# Fitting an antibody to a hydrophobic helical surface

How do you grip a surface whose side chains offer few hydrogen bonds? Our site, on a group II intron maturase-specific domain-containing protein from Streptomycetaceae, presents leucine, isoleucine, proline and tryptophan along helices, beside a partly polar loop. A binder must match the greasy shapes without leaving polar groups buried and unpaired.

Here is the target: MRGWHLHTRTDLTFQELARRVNPKVAGWINYYGRFRPWELIPLLARINTYLLRWIRKKYKRLAAKRKALAKLQEIARRYPRMFAHWRLSPSQSAVLV

And our starting antibody Fv: VH: QVQLQESGPGLVKPSETLSLTCTVSGFSVSDDLWHWVRQAPGKGLEWLGVIYNYAFKTYNTPFTSRLTISVDTSKNQFSLKLSSVTAADTAVYYCARSYEGTFDHWGQGTLVTVSS VL: EIVLTQSPDFQSVTPKEKVTITCRASQSLSNFVHWYQQKPDQSPKLLIKHASTLVSGIPSRFSGSGSGTDFTLTINSLEAEDAATYYCQQTSTLSWTFGQGTKLEIK

Predicted complex (target, then binder):
Amino acid sequence: MRGWHLHTRTDLTFQELARRVNPKVAGWINYYGRFRPWELIPLLARINTYLLRWIRKKYKRLAAKRKALAKLQEIARRYPRMFAHWRLSPSQSAVLV
Amino acid sequence: QVQLQESGPGLVKPSETLSLTCTVSGFSVSDDLWHWVRQAPGKGLEWLGVIYNYAFKTYNTPFTSRLTISVDTSKNQFSLKLSSVTAADTAVYYCARSYEGTFDHWGQGTLVTVSS
Amino acid sequence: EIVLTQSPDFQSVTPKEKVTITCRASQSLSNFVHWYQQKPDQSPKLLIKHASTLVSGIPSRFSGSGSGTDFTLTINSLEAEDAATYYCQQTSTLSWTFGQGTKLEIK
């Protein structure tokens, strides 16, 4: 995640950010889901923490953690498939926080 | 010793929201995986969902539209809200911690009855 | 959804006998199956993790085996205190499930 160098790319929209990270996120879900399924939850949480940091940097009025979290929750509710990890299967929701 | 303790109303009317809180001591609620599990009288255990910090949660599929799990780090608590309850939601509700895919710590459980 | 089916649902057993409880999964689970003991009016207690690893503090008369779809909990000389309901649990997916339980009673 830290090797992505995307946390400073606040010129991107949410959709553009998702397009860039989703192939790697999908690969991680497939790998951890097969070999260490209990490790998947902390991994997915780390992805969302990364997204929170990105929101707080892009939108100065959302710099407070509580406000950034509310924004992320709103986006995930409205666009539950925007990021690969937000809906893992038809019967399993990983929509966050 | 690590302790988890459920609290909340023991009686809830049909169609209302069931609300429970788990108070955690001996661990930080922000550091681990926290679950709700329930058991209807005379029935087996049913996993409801898990939360990890503010950053991740997932629910058992039948509950995705009715269930909310939340964390309050300032009180070292996590909570359960189950909306639109029916008699089928009558159960003992457990909060639990997991480590490496197993539930290694459980609360004592609290009976919630859904009745008119 | 992964379904875990335990067998038998109920068993009445004599002390010192060997008891075997099975758990069958609807799909392959590697070793991501765990066993719990629950006594009346108590929370479940972890006995066996990852199919066969005995939890610290659990008596050595308890053992677990299996992989894939068929898993077994064995009690190799039943004690009176082992009267309880036993559950298997899977963590192969993020939607964790339990078996329906097996109740052991002492004759």

All structures and binding changes here are computer predictions, not laboratory measurements. Numbering runs sequentially along each chain. Antibody residues carry VH or VL; unlabelled residues belong to the target.

## 1. VL L94I

We begin in CDR-L3, moving a methyl branch on VL Leu94, which rests against Leu40, Ile41, Leu88 and Gln92. The mutation is predicted to strengthen binding. Isoleucine leaves Gln92 but keeps the hydrophobic partners, and VH Tyr54 gains Leu52. Branching nearer the backbone probably suits this patch. This becomes our working design.

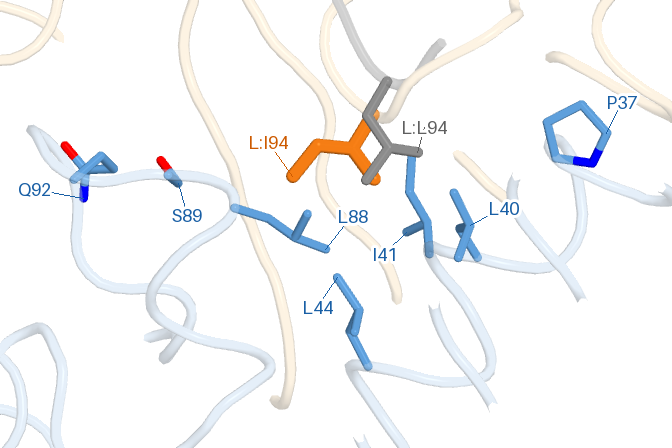
VL L94I, with the old side chain gray, the new one orange, and target residues including Leu40, Ile41 and Leu88 blue. Throughout, dashed lines are the polar contacts of just the one model drawn; some don't hold up in repeat predictions, and the text doesn't count them.

## 2. VH K57A and VH E100K

VH Lys57, in CDR-H2, touches Leu96, while VH Glu100, in CDR-H3, lies against Trp38. Shortening one and reversing the other's charge leaves predicted binding about level. Alanine only grazes Ser89 and Ser93, and the new lysine still meets Trp38, suggesting that this contact needs no negative charge. We keep neither.

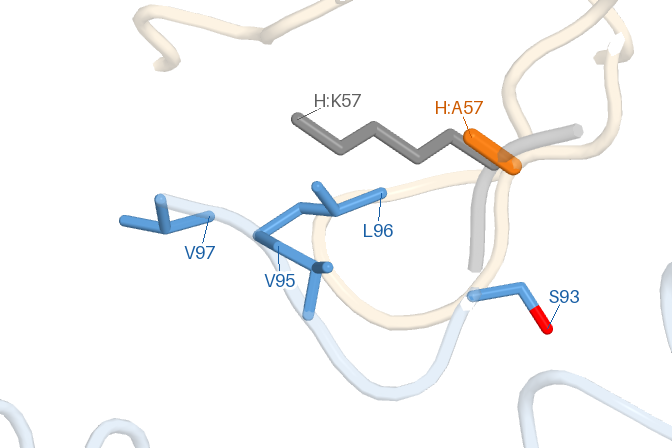
VH K57A near Ser93, Val95 and Leu96.

## 3. VH E100R and VL I94L

Now arginine replaces VH Glu100 beside Trp38, and VL Ile94, against Leu40, Ile41 and Leu88, reverts to leucine. The pair is expected to hurt, so we drop it. Those contacts persist, and leucine even adds a backbone hydrogen bond to Gln92. Undoing the first mutation may explain the loss, though arginine could contribute.

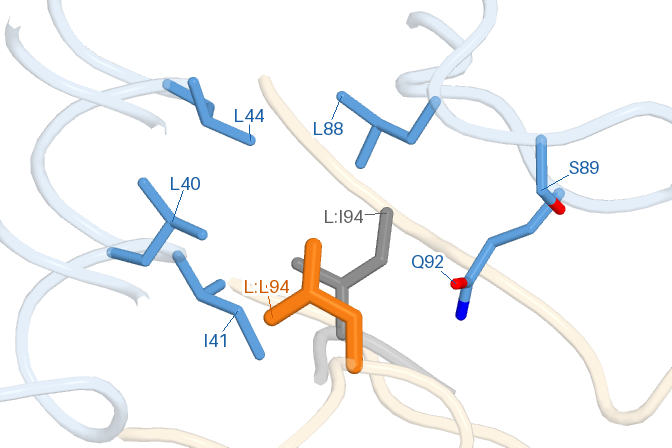
VL I94L among Leu40, Ile41, Leu88 and Gln92.

## 4. VH Y52K and VH T58F

In CDR-H2, VH Tyr52 covers Pro42 and Ala45, and VH Thr58 hydrogen-bonds to Ser89. Replacing both makes little predicted difference, and the working design stands. Lysine retains only Ala45, phenylalanine trades the hydrogen bond for contact with Gln92, and VL Ile94 loses Leu40. Gains and losses may cancel.

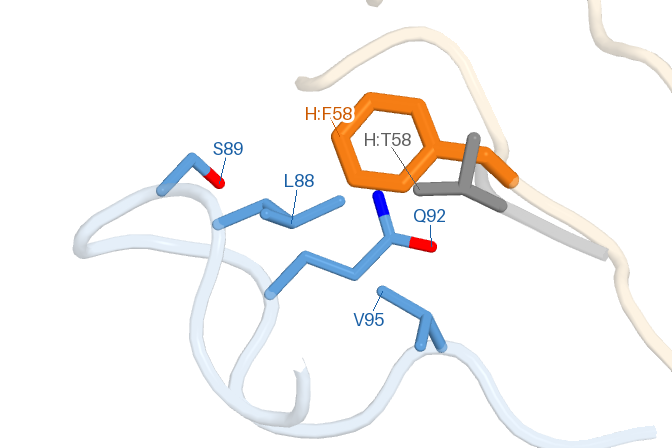
VH T58F beside Ser89 and Gln92.

## 5. VH Y52W and VH F56Y

Here we enlarge two aromatics: VH Tyr52, over Pro42 and Ala45, and VH Phe56, against Ile41, Leu44 and Ala45. This is predicted to weaken binding sharply, and we discard it. No reliable arrangement of the complex emerges. Crowding or a buried hydroxyl could be responsible, but both are guesses.

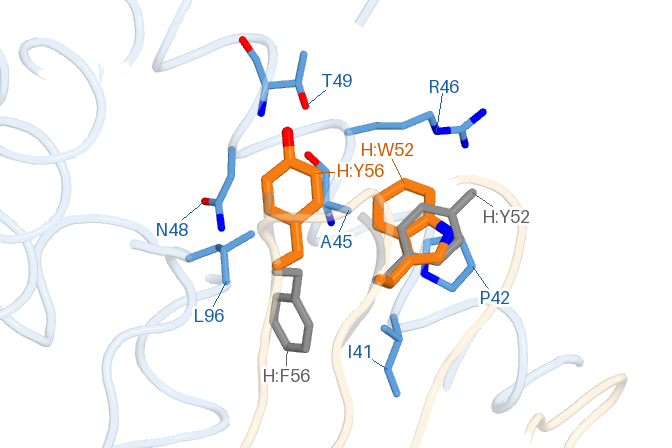
VH F56Y and VH Y52W, overlaid on the working design's pose near Ile41, Pro42 and Ala45.

## 6. VH F56M and VL S92M

Methionine replaces both VH Phe56, on Ile41, Leu44 and Ala45, and VL Ser92, which brushes Gly33 and Pro37. The variant is expected to hurt badly and is set aside. Its placement is too uncertain to read contacts. Perhaps a flexible chain cannot replace a flat ring, or is too large for serine's place.

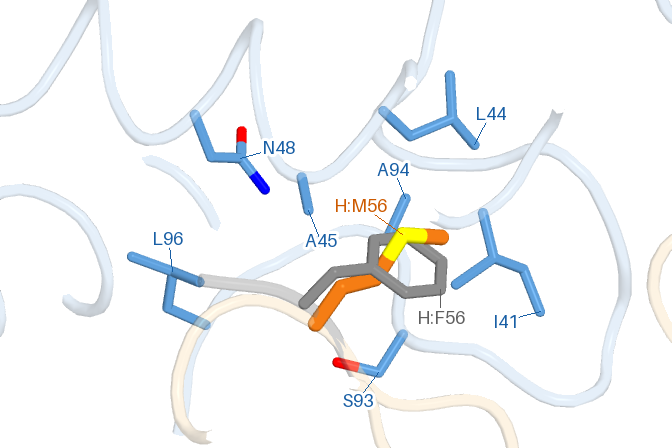
VH F56M with Ile41, Leu44 and Ala45.

## 7. VH N53F and VL I94M

VH Asn53 has no consistent target partner, whereas VL Ile94 sits against Leu40, Ile41 and Leu88. Introducing phenylalanine and methionine is predicted to weaken binding greatly, so neither stays. The model cannot place this antibody confidently. Losing isoleucine's branched shape may matter, but we cannot separate the mutations.

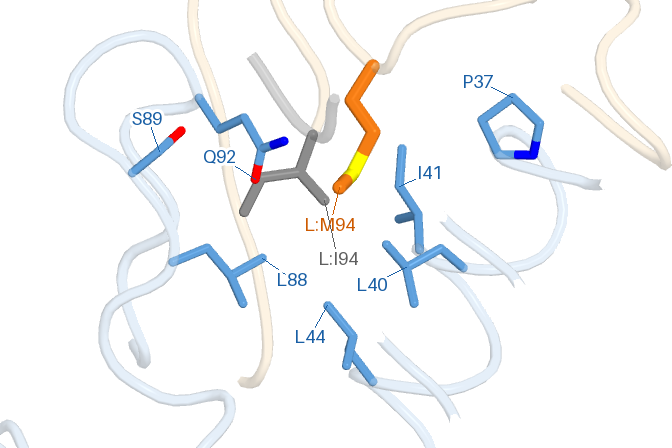
VL I94M with Leu40, Ile41 and Leu88.

## 8. VL S92L

This time only VL Ser92 changes, at its glancing contact with Gly33 and Pro37. Leucine is expected to hurt severely, and we keep serine. The larger residue skims the same partners, while VH Thr58 gains a hydrogen bond to the Ser93 backbone. These contacts do not explain the loss; possibly CDR-L3 accommodates bulk poorly here.

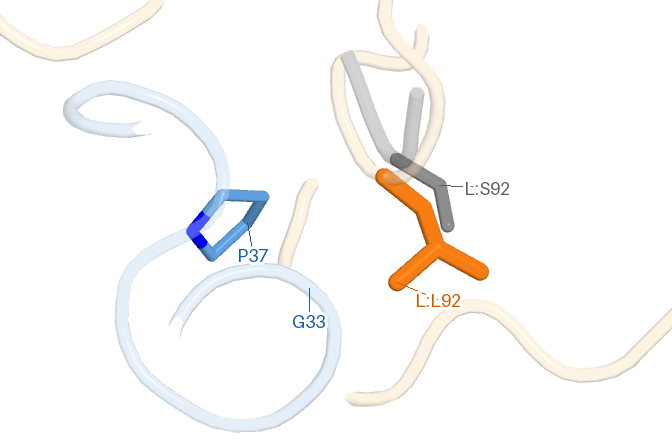
VL S92L beside Gly33 and Pro37.

## 9. VH Y52K and VL T93N

Lysine again replaces VH Tyr52, over Pro42 and Ala45, now with asparagine for VL Thr93, which lacks a lasting target contact. This combination is expected to help, and both join the working design. Lysine holds Ala45, and asparagine lightly reaches Pro37 and Leu40. Since lysine also appeared in a neutral pair, asparagine may contribute, but neither is tested alone.

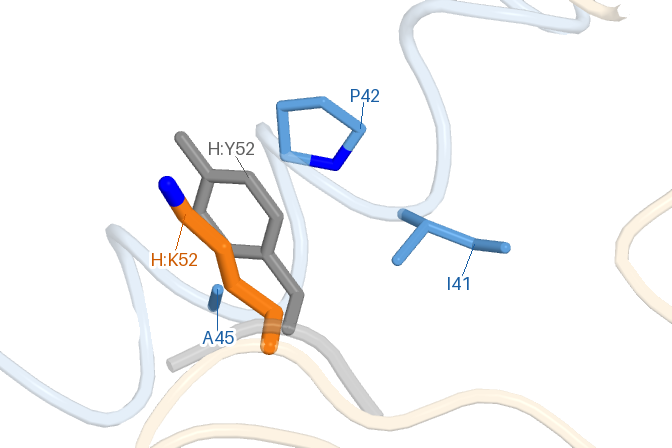
VH Y52K near Ile41, Pro42 and Ala45.

## 10. VH Y59R and VL S92T

VH Tyr59 hydrogen-bonds through its backbone to Ser93, and VL Ser92 skims Gly33 and Pro37. Mutating both is predicted to weaken binding, so we leave them unchanged. Arginine finds no stable partner, and threonine grazes only Pro37. The lost bond or the extra bulk in CDR-L3 could account for this.

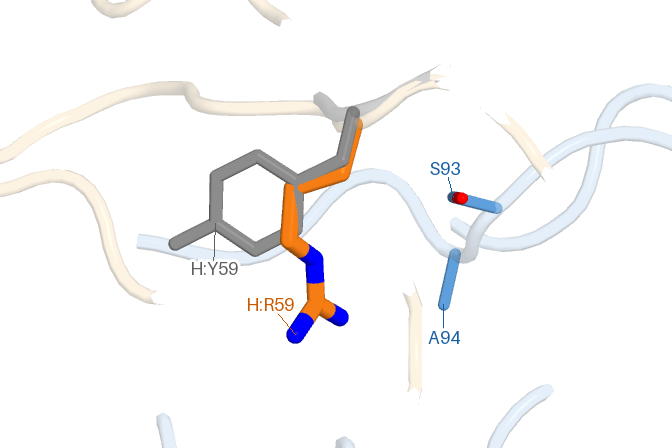
VH Y59R beside Ser93 and Ala94.

## 11. VH Y54F and VH E100L

Next we strip polar groups from VH Tyr54, against Lys65, and VH Glu100, against Trp38. Doing so is expected to hurt greatly, and neither mutation is kept. Both replacements retain their partners, so the contacts offer no explanation. The polar ends may be better suited to partly wet surroundings.

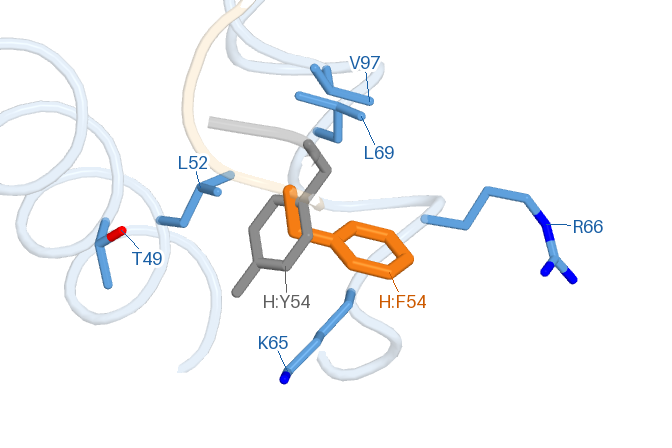
VH Y54F near Leu52, Lys65 and Leu69.

## 12. VH L33V and VH K57A

We shorten VH Leu33, which contacts Ile41 and Pro42 from CDR-H1, and VH Lys57, whose backbone now hydrogen-bonds to that of Val95. Together they are predicted to strengthen binding, and we carry both forward. Valine keeps Ile41, alanine meets Ala94, and the antibody shifts. VH Val50 gains Ile41, while VH Phe56 touches Ser89 and VH Thr58 hydrogen-bonds to it. Smaller side chains plausibly let their neighbours settle, though the credit belongs to the pair.

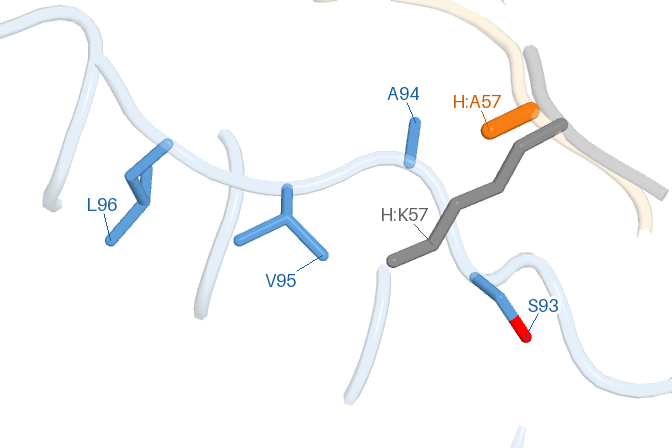
VH K57A alongside Ala94, Val95 and Leu96.

## 13. VH Y54F and VH T58R

VH Tyr54 now lies against Leu52 and Lys65, and VH Thr58 bonds to Ser89. Substituting phenylalanine and arginine is expected to hurt; the working design stands. The ring keeps its partners, but arginine loses the bond and merely brushes Gln92. Antibody contacts with Leu44, Ala94 and Val95 also disappear, suggesting a looser fit.

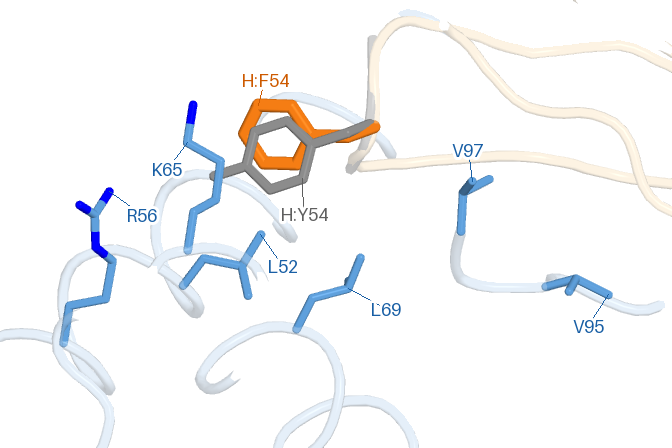
VH Y54F with Leu52 and Lys65.

## 14. VH A55T and VL S92A

VH Ala55 touches Ala45 and bonds through its backbone to Asn48; VL Ser92 grazes Gly33 and Pro37. With threonine and alanine in their places, predicted binding hardly moves, and we adopt neither. Threonine keeps the Asn48 bond, adds hydrogen bonds to Thr49 and the Ala45 backbone, and reaches Leu52. Alanine preserves serine's light contacts, while VH Ser70 loses Val95. The new bonds may only repay the cost of displacing water.

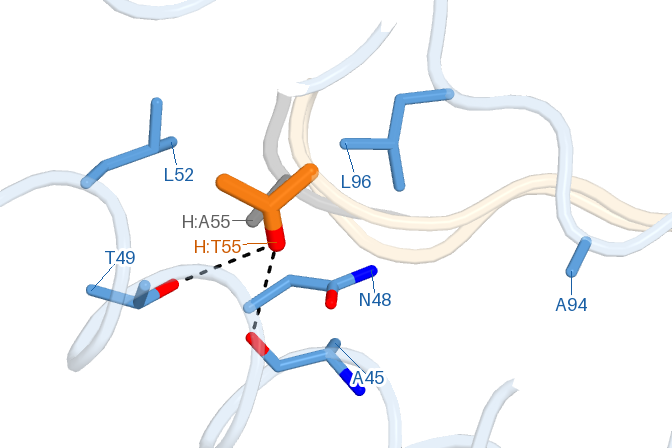
VH A55T among Ala45, Asn48, Thr49 and Leu52.

## 15. VH E100R and VL W96L

Arginine replaces VH Glu100 at Trp38, and leucine replaces VL Trp96 at Ile41. The variant is predicted to weaken binding substantially, and we discard it. Arginine still meets Trp38, but leucine loses the target, and the antibody shifts, giving up contacts with Ser89 and Ala94. The missing tryptophan ring is a plausible cause, although arginine may share the blame.

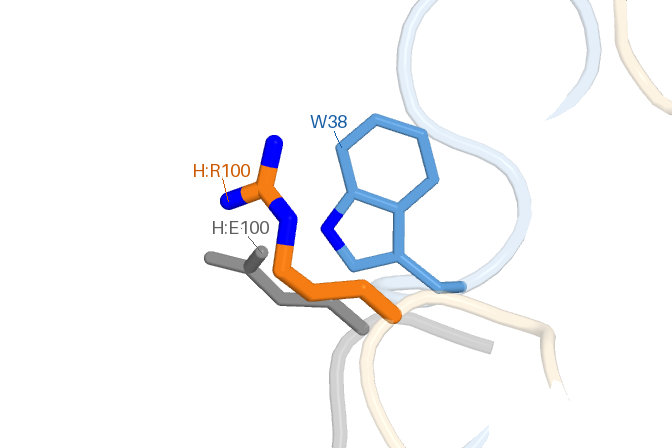
VH E100R beside Trp38.

## 16. VH E100S

What happens if we simply shorten VH Glu100, against Trp38, to serine? Predicted binding is essentially unchanged, so glutamate stays. Serine scarcely reaches the ring, which suggests that close contact from this position contributes little.

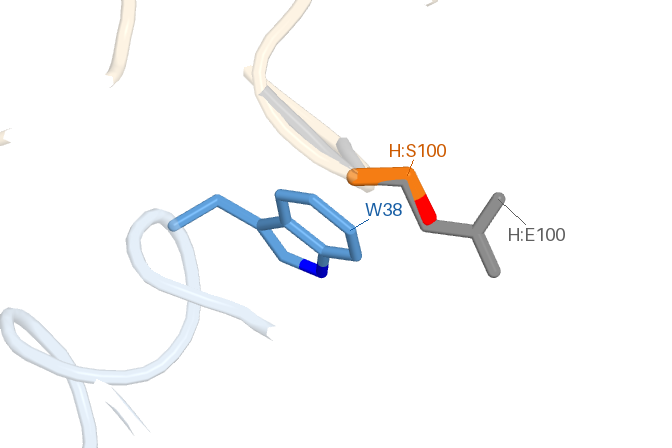
VH E100S beside Trp38.

## 17. VH A57T and VL I94L

VH Ala57 touches Ala94, and VL Ile94 now contacts Leu40, Ile41, Leu44, Leu88 and Ser89. Changing them to threonine and leucine is expected to hurt, and we keep neither. The antibody shifts, threonine pairs backbones with Val95, and leucine retains only Leu40. Framework contacts with Val95 vanish too. This again suggests that isoleucine fits better, though threonine's share is unknown.

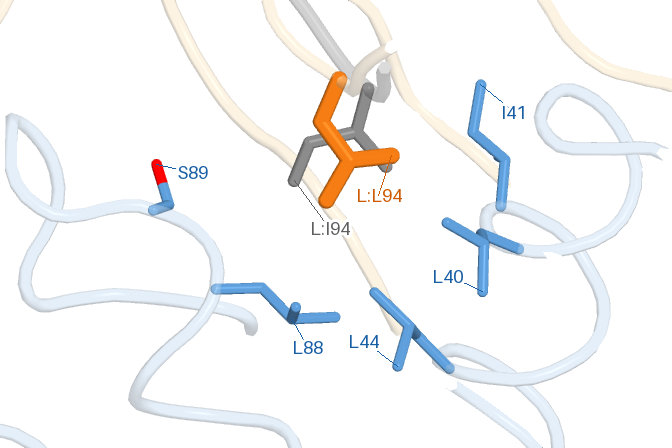
VL I94L among Leu40, Ile41, Leu44, Leu88 and Ser89.

## What this target asks of a binder

The best design is variant 12, which carries VH L33V, VH Y52K, VH K57A, VL T93N and VL L94I. It is predicted to bind far better than the start, with a confidently modelled interface.

Its sequence is: VH: QVQLQESGPGLVKPSETLSLTCTVSGFSVSDDVWHWVRQAPGKGLEWLGVIKNYAFATYNTPFTSRLTISVDTSKNQFSLKLSSVTAADTAVYYCARSYEGTFDHWGQGTLVTVSS VL: EIVLTQSPDFQSVTPKEKVTITCRASQSLSNFVHWYQQKPDQSPKLLIKHASTLVSGIPSRFSGSGSGTDFTLTINSLEAEDAATYYCQQTSNISWTFGQGTKLEIK

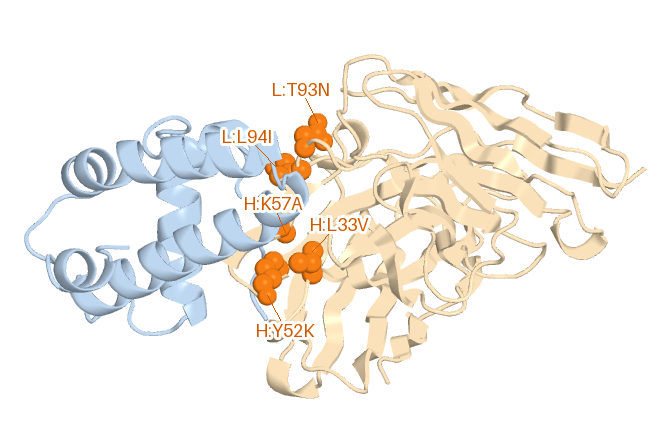
The whole final complex, with the target pale blue, the antibody pale orange, and side chains that differ from the start as orange spheres.

The predictions favor a hydrophobic collar around Ile41, built from VH Val33, VH Val50, VH Phe56, VL Ile94 and VL Trp96. The clearest preference is for isoleucine over leucine at VL 94. Around that centre, they favor keeping VH Tyr54 against Leu52 and Lys65, and VH Thr58 bonded to Ser89, while VL Phe32 and VL His50 cover Trp38. Small residues at VH 33 and VH 57 are favored as a pair, as are VH Lys52 and VL Asn93. VH 100 accepts serine as readily as glutamate.

The predictions argue against bulk at VL 92 and, from paired mutations only, against replacing VH Tyr54, VH Phe56 or VL Trp96. On this surface, they favor a well-fitting shape over simply adding size or contacts.